A tyrosine on a helix of the bacterial ribosomal subunit interface protein lay at the heart of the site addressed by an 85-residue helical minibinder. All structures and binding outcomes described here were computational estimates, and none was measured.

Target sequence: MSIHLEFKNVRNSEAVTTHVHELFRELIQITEDRFAFHVSMSKLNEQHQVHINCTYNQKKLASSAEHVNLYKALSKGVDAMRTQVIRKSKQARAA

Starting binder sequence: SLLALSRRQLRKLQRAAKKAKGKRAKRKLIKKTRVFIRAVKRINRTLYNLKQASSSSINKKKIQDLKYNFFSIQWGAEEIVADAQ

A model of the two together, with the target as the first chain:
């Protein structure tokens, strides 16, 4: 289970793909590669928009970010998703 | 895997230079390839040195900034190859 990329009106890119996997490295380690992440990237009016979805332990988690720079939008989106996953993982252990 | 991507991109840049129509286009691609090689080598060396040093939060920010620069160089190389094809 891994990271699924969707390029919406953004050119398919091996560089983007490789760097998304690098950005997700810690999150994949935290979740022990047990959950899939869907990453959607689009560009509108010089803005890059990133949406990330994951069904984490039967809970639907989502994050979004936008930035003129695609890498920064991706980084912000991954950071937000990591925060949600960490919070949910702590709730699961405490319960 | 960033290094592996750089190696693949280098091969594509070199192929684009060999296929280039005209001396000016060929020289331009050769120059861009050399710039790419130097940039990748410098960033890779700096990343290695930072990862061998202490794992402070300052070093983590520097590593992230270098990865952003690495992304820019690699994405730019893809654009160069695509435009040449």
């Amino acid at each position: 289970m891994s990271i699924h990329l969707e390029f919406k009106n953004v050119r398919n890119s091996e560089a983007v793909t490789t760097h998304v996997h690098e950005l997700f490295r810690e999150l994949i380690q935290i979740t022990e590669d047990r959950f899939a992440f869907h990453v959607s990237m689009s560009k509108l009016n010089e803005q890059h928009q990133v949406h990330i979805n994951c069904t984490y332990n039967q809970k639907k988690l989502a994050s979004s970010a936008e930035h003129v720079n695609l890498y920064k939008a991706l980084s912000k989106g991954v950071d937000a998703m990591r925060t949600q996953v960490i919070r949910k993982s702590k709730q699961a252990r405490a319960a | 895997s960033l290094l592996a991507l750089s190696r693949r991109q280098l091969r594509k840049l070199q192929r684009a230079a060999k296929k280039a129509k005209g001396k000016r286009a060929k020289r331009k691609l050769i120059k861009k390839t050399r710039v790419f090689i130097r940039a990748v080598k410098r960033i890779n060396r700096t990343l290695y040195n930072l990862k061998q040093a202490s794992s402070s939060s300052i070093n983590k920010k520097k590593i992230q900034d270098l990865k952003y620069n690495f992304f820019s160089i690699q994405w730019g190389a893809e654009e160069i190859v695509a435009d040449a094809q």

That tyrosine, target Tyr71, contacted Gln64, Tyr68 and Phe71 on the binder's third helix. Farther along this helix, Trp75 lay against target Leu70 and Glu78 hydrogen-bonded to target Ser13, while the binder's first helix formed salt bridges with target Glu14. All mutations were in the binder, and each step was compared with the baseline, the best design up to that point.

In step 1, N69D, F71Y and W75H were predicted to impair binding severely. Binder Phe71 had rested on target Ala15, Val16, His19 and Tyr71, and binder Trp75 on target Leu70, whereas binder Asn69 had no stable partner. The variant could not be placed reliably, possibly because more polar rings suited this largely nonpolar patch less well.

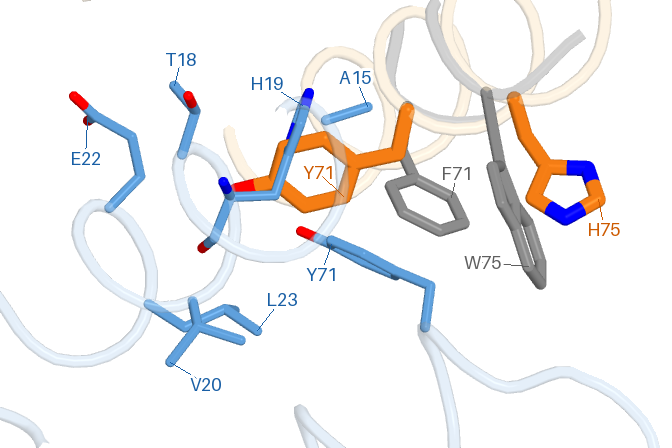
W75H and F71Y overlaid on the earlier pose near target Ala15, His19 and Tyr71, with old side chains gray, new ones orange and target residues blue. The close-ups each come from a single predicted structure, whose polar contacts are dashed; the text follows the consensus of the predictions, so the two can differ.

Step 2 combined K61D, K67N and Y68D, with a large predicted loss of binding. Binder position 61 stayed out of contact, and Asn67 removed a positive charge from beside target Arg25. Binder Asp68 gave up the tyrosine's hydrogen bond to target Asn69 for bonds to target His19 and Ser75. The pose shifted, however, and binder Leu2 and Leu5 lost packing that the new contacts may not have repaid.

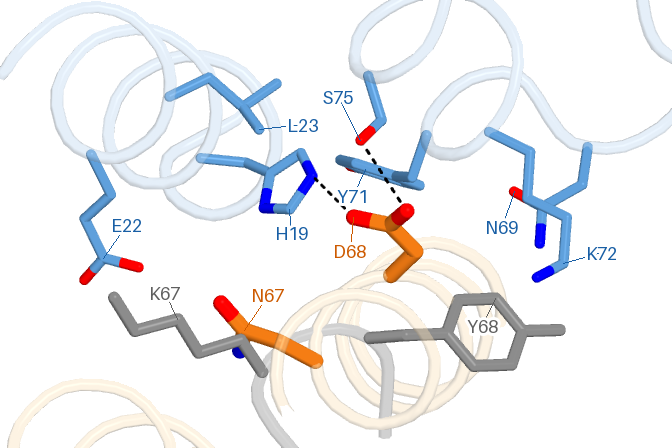
Y68D and K67N near target His19, Glu22, Tyr71 and Ser75.

R8E, K67T and E78K, in step 3, were predicted to weaken binding greatly. Binder Arg8 had paired with target Glu14, and binder Glu78 had hydrogen-bonded to target Ser13 and the backbone of Glu14 and Ala15. No credible complex emerged, suggesting that the charge reversals cost more than was gained by removing binder Lys67 from beside target Arg25.

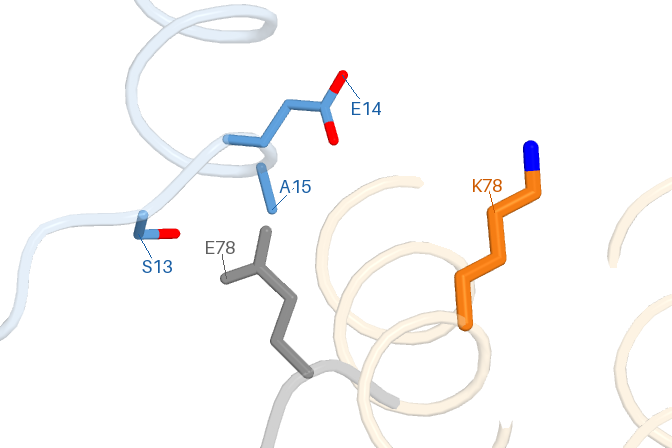
E78K overlaid on the earlier pose beside target Ser13, Glu14 and Ala15.

Step 4 introduced L2I and F70R, which were predicted to improve binding and entered the baseline. Binder Ile2 lost the leucine's packing on target His19 and Glu22. On the third helix, Phe70 had only grazed target His19, whereas Arg70 formed a salt bridge with target Glu22. This charge pair was the likelier source of the gain, although it was not tested alone.

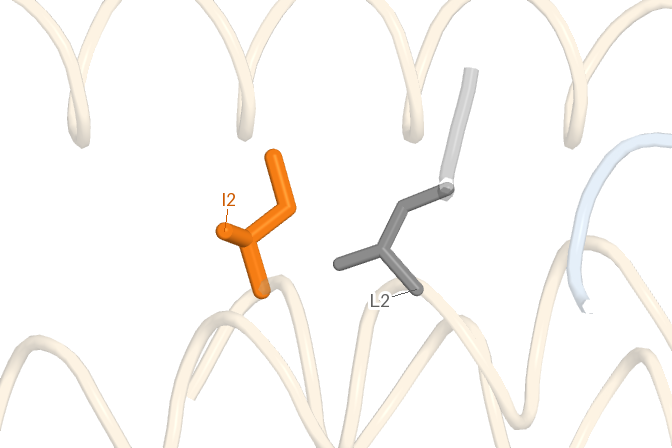
L2I, with the old binder overlaid on the new pose and no target residue near enough to draw.

A steep drop in binding was predicted for K67N, Y68D and R70F in step 5. They removed the salt bridge from binder Arg70 to target Glu22 and the ring of binder Tyr68, which had packed on target Tyr71. The variant's position was too uncertain to show whether anything replaced these contacts.

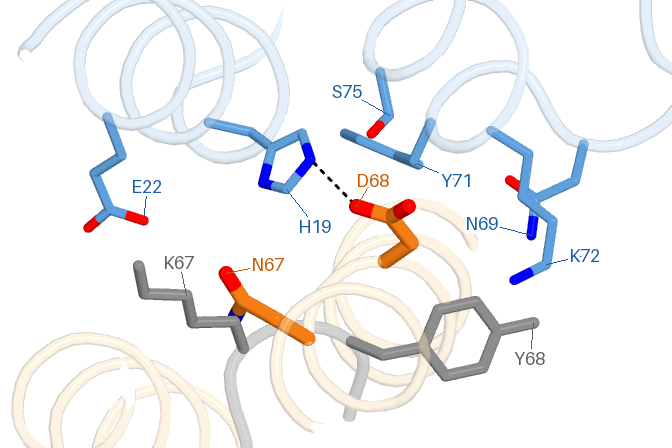
Y68D and K67N near target His19, Glu22, Asn69 and Tyr71.

In step 6, Y68M, Q74K and A82W were expected to impair binding strongly. Methionine could not reproduce the hydrogen bond from binder Tyr68 to target Asn69. Lysine replaced a glutamine resting on target Ala15, and tryptophan added bulk near target Arg11. Without a dependable pose, these effects could not be separated.

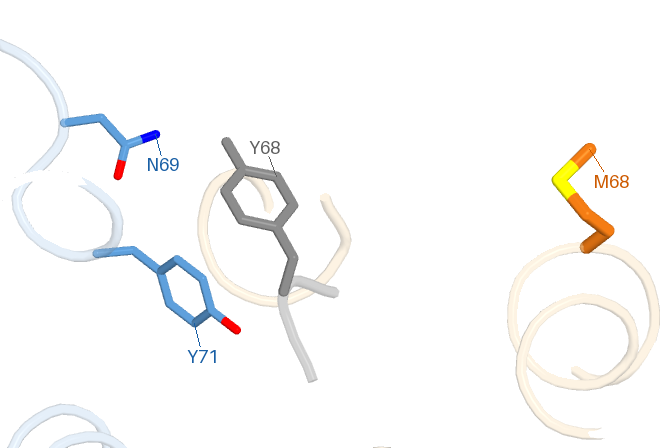
Y68M overlaid on the earlier pose near target Asn69 and Tyr71.

Step 7, comprising R70E, E78K and A82V, gave far weaker predicted binding. Binder Arg70 and Glu78 had formed salt bridges with target Glu22 and Arg11, respectively, while binder Ala82 only brushed that arginine. Reversing both charges plausibly turned attraction into repulsion, and no convincing arrangement was found.

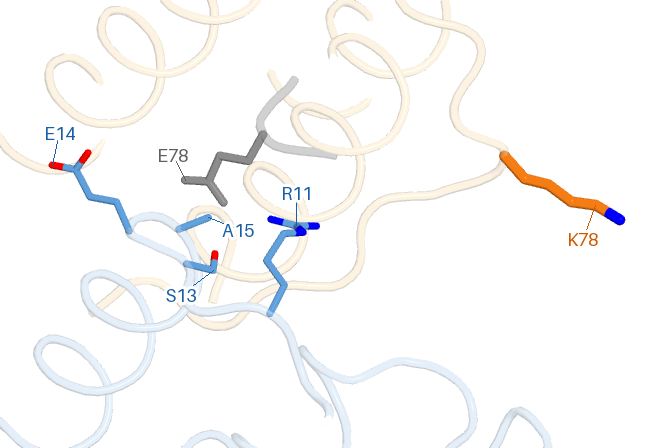
E78K overlaid on the earlier pose near target Arg11, Ser13, Glu14 and Ala15.

Y68D, N69D and F71Y, in step 8, were predicted to improve binding and were carried forward. In a shifted pose, binder Asp68 hydrogen-bonded to target His19 and Ser75, and binder Asp69 engaged target Asn69 and Lys72. The binder's new Tyr71 lay across target Ala15, Thr18, His19 and Tyr71 and hydrogen-bonded to target Glu22. That glutamate also gained binder Asn44 and Lys67 as partners, while binder Lys41 paired with target Glu14. Each mutation had appeared earlier in an unfavorable set, so its value seemed to depend on the accompanying residues.

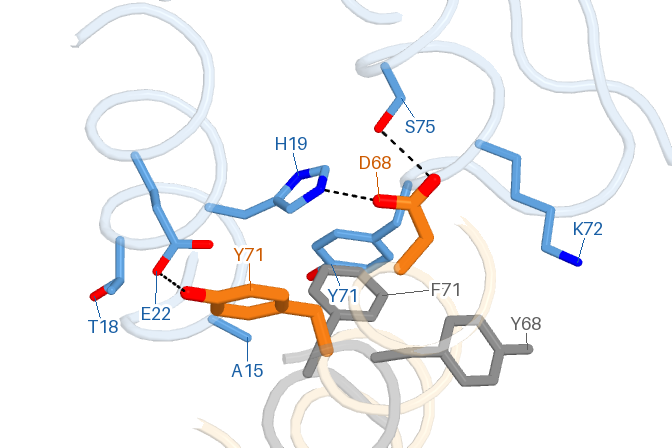
F71Y and Y68D among target His19, Glu22, Tyr71, Lys72 and Ser75.

In step 9, K41S and E78P were predicted to impair binding sharply. Serine removed the salt bridge from the binder's second helix to target Glu14. Proline could not supply the hydrogen bonds from binder Glu78 to target Ser13 and the Ala15 backbone, and may have distorted the third helix. The pose was unresolved.

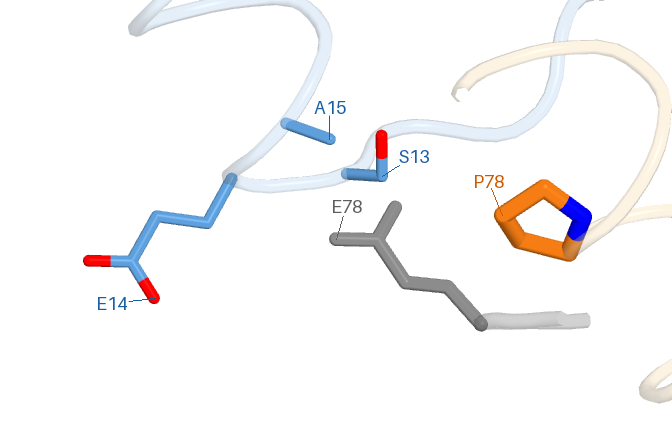
E78P beside target Ser13, Glu14 and Ala15.

Predicted binding fell heavily with D68T and E78K in step 10. Binder Asp68 had bonded to target His19 and Ser75, and binder Glu78 to target Ser13 and Ala15. No reliable complex remained, so both carboxylates were lost without any evident benefit from placing lysine near target Glu14.

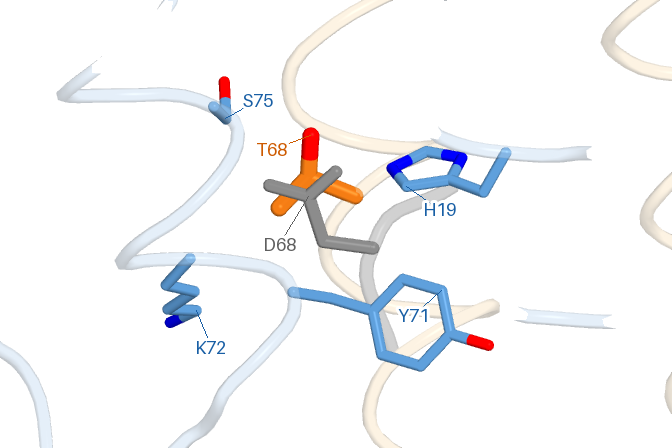
D68T near target His19, Tyr71, Lys72 and Ser75.

Step 11 brought D68E, Y71R and E79S, which were predicted to impair binding. The binder adopted a different pose: its Glu68 paired with target Arg11, its Ser79 bonded to target Lys72, and its Arg71 found no lasting partner. Losing the broad packing of the binder's tyrosine may have undone the previous arrangement.

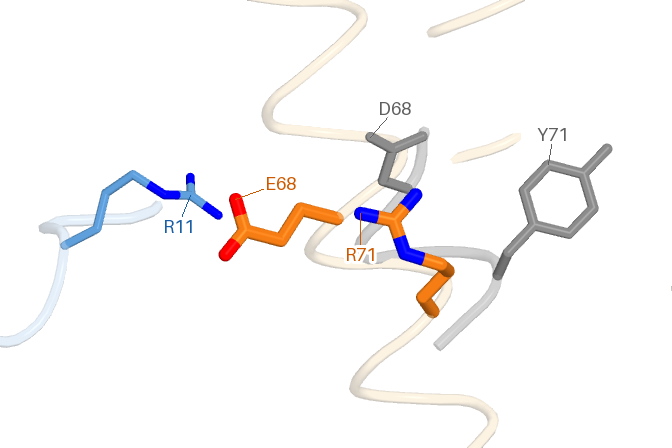
D68E and Y71R with target Arg11, the old binder overlaid on the new pose.

For D65N and E79R, in step 12, the prediction was a major loss of binding. Binder Asn65 made a backbone hydrogen bond to target Lys72, which the aspartate had scarcely reached. Binder Arg79 packed on target Arg11 as the glutamate had, but brought like charges together. Repulsion may have contributed, although the contacts did not fully explain so large an effect.

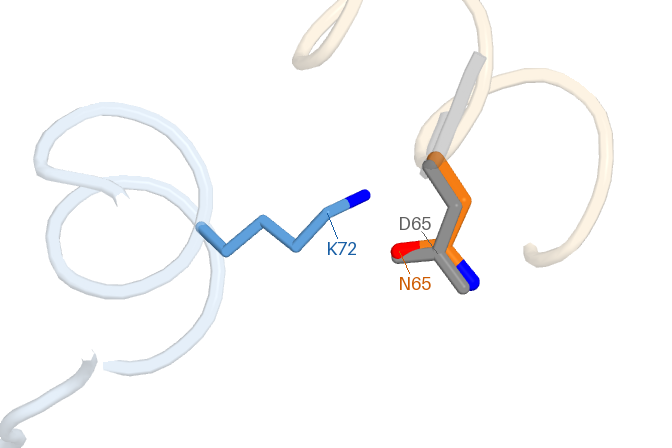
D65N beside target Lys72.

In step 13, S55K, S72E and E79K were predicted to improve binding and formed the new baseline. Binder Ser72 had packed on target Tyr71; the longer glutamate kept that contact and hydrogen-bonded to target Asn69, a plausible source of the gain. Binder Gln64 also bonded to target Ser75, while loop residue Lys55 made no steady contact. Binder Lys79 packed on target Arg11, indicating that a positive charge there could be tolerated.

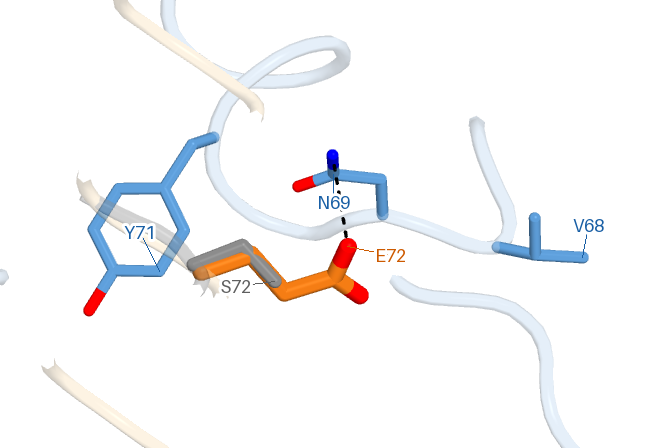
S72E near target Val68, Asn69 and Tyr71.

D69N and W75H, in step 14, were predicted to impair binding substantially. Binder Asn69 kept the hydrogen bond to target Asn69 but lost the salt bridge to target Lys72. Binder Trp75 had nestled among target Val10, Arg11, Ala15, Val16, Leu70 and Tyr71. The smaller histidine bonded to target Ser13 and Tyr71 but no longer reached the aliphatic residues, probably leaving the pocket underfilled.

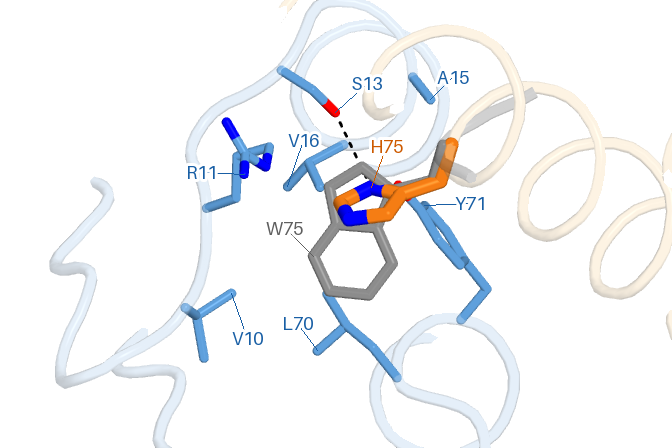
W75H among target Val10, Arg11, Ala15, Val16, Leu70 and Tyr71.

Step 15 paired E72Q with E78M and greatly reduced predicted binding. Glutamine might have preserved the bond from binder Glu72 to target Asn69, but methionine could not replace the polar contacts of binder Glu78 with target Ser13 and Ala15. The uncertain pose left this explanation tentative.

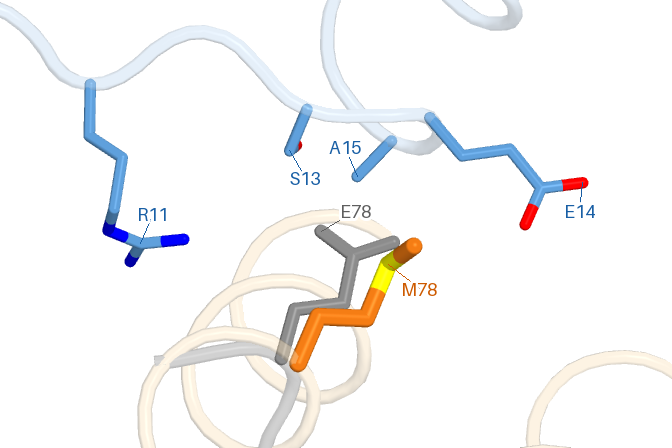
E78M overlaid on the earlier pose near target Arg11, Ser13, Glu14 and Ala15.

In step 16, E78S and K79A were predicted to impair binding markedly. Serine was probably too short to reach target Ser13 and the Ala15 backbone, and alanine offered little of the lysine's packing surface to target Arg11. The variant had no well-defined placement.

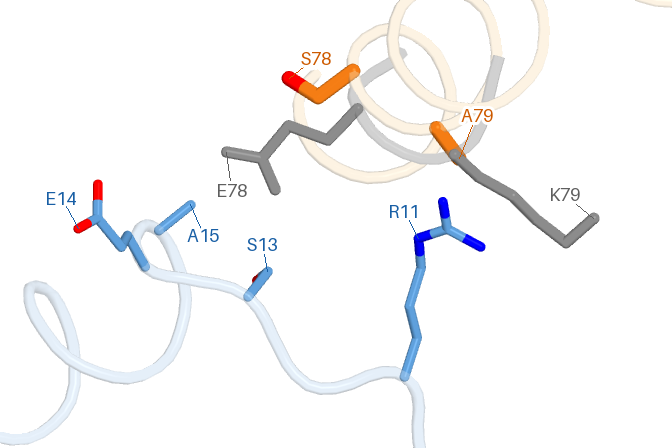
E78S and K79A near target Arg11, Ser13, Glu14 and Ala15.

Much poorer binding was computed for Q64I, D68G and D69W in step 17. They removed the binder side chains that had bonded to target His19, Asn69, Lys72 and Ser75, and glycine may also have loosened the helix. No trustworthy pose was obtained.

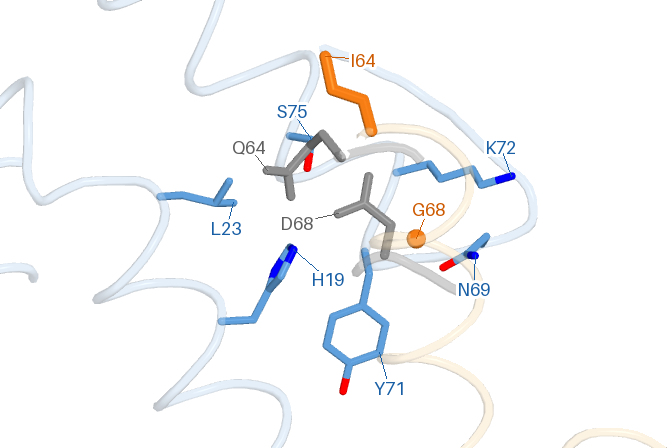
D68G and Q64I overlaid on the earlier pose near target His19, Tyr71, Lys72 and Ser75.

Step 18 introduced D68Y, D69E and G76P, for which binding was predicted to deteriorate severely. Larger side chains replaced the binder aspartates facing target His19, Asn69, Lys72 and Ser75. Proline replaced a glycine near target Arg11 and could have kinked the helix beside binder Trp75. The complex was too uncertain to distinguish these causes.

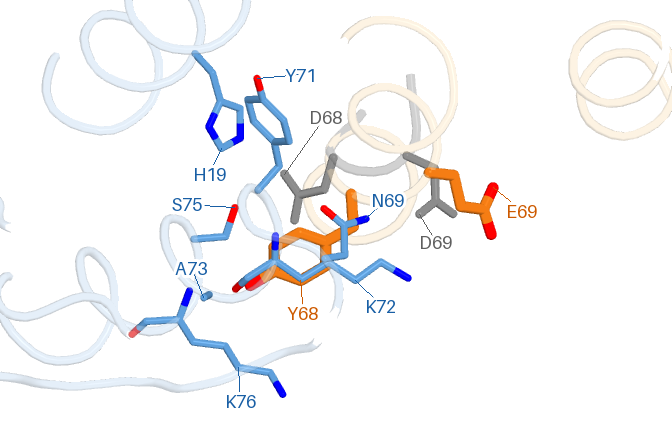
D68Y and D69E overlaid on the earlier pose near target His19, Asn69, Lys72 and Ser75.

In step 19, D68A and Y71F were predicted to impair binding strongly. Binder Ala68 still packed on target Tyr71 and Lys72 but lost the bonds to target His19 and Ser75. Binder Phe71 settled toward target Val16 and Leu70, and target Glu22 lost its links to binder positions 44, 67 and 71. Packing alone apparently could not replace this polar network.

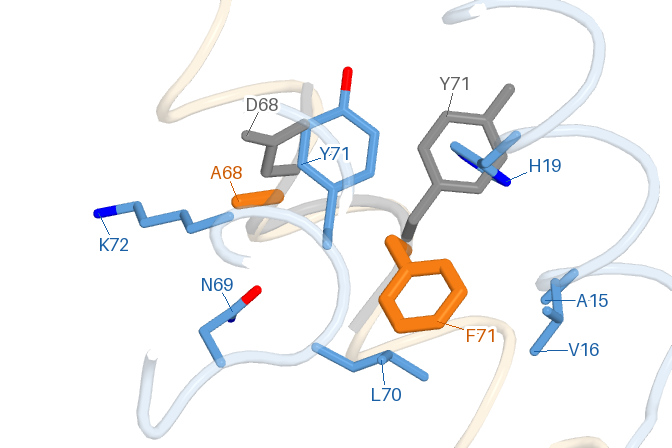
Y71F and D68A among target Ala15, Val16, His19, Leu70, Tyr71 and Lys72.

The step 13 design was the best overall, with a confidently modelled interface and far better predicted binding than the start. It carried L2I, S55K, Y68D, N69D, F70R, F71Y, S72E and E79K, although Arg70 no longer formed its earlier salt bridge.

Final binder sequence: SILALSRRQLRKLQRAAKKAKGKRAKRKLIKKTRVFIRAVKRINRTLYNLKQASKSSINKKKIQDLKDDRYEIQWGAEKIVADAQ

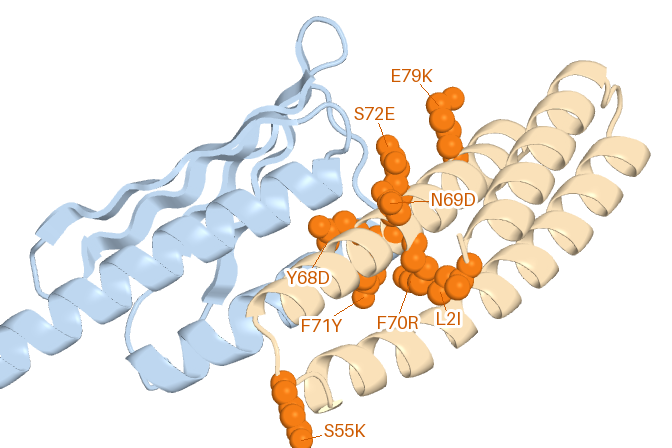
The final complex, with the target pale blue, the binder pale orange and side chains that differ from the start as orange spheres.

The predictions favored a helix presenting an aromatic core flanked by polar side chains, although mutations were always tested in combination. At the core, binder position 75 suited a tryptophan filling the pocket around target Val10, Val16 and Leu70, and position 71 a tyrosine that packed on target His19 and Tyr71 while bonding to Glu22. On one side, binder Asp68, Asp69 and Glu72, supported by Gln64, engaged target His19, Asn69, Lys72 and Ser75. On the other, binder Glu78 bonded to target Ser13 and the exposed backbone near the start of a target helix, and every variant lacking it fared far worse. Binder Lys41 complemented target Glu14, and binder Asn44 and Lys67 complemented target Glu22. The predictions disfavored sets of mutations that shrank Trp75, stripped the hydrogen-bonding groups from positions 68 and 71, broke these charge pairs or put proline in the binding helix.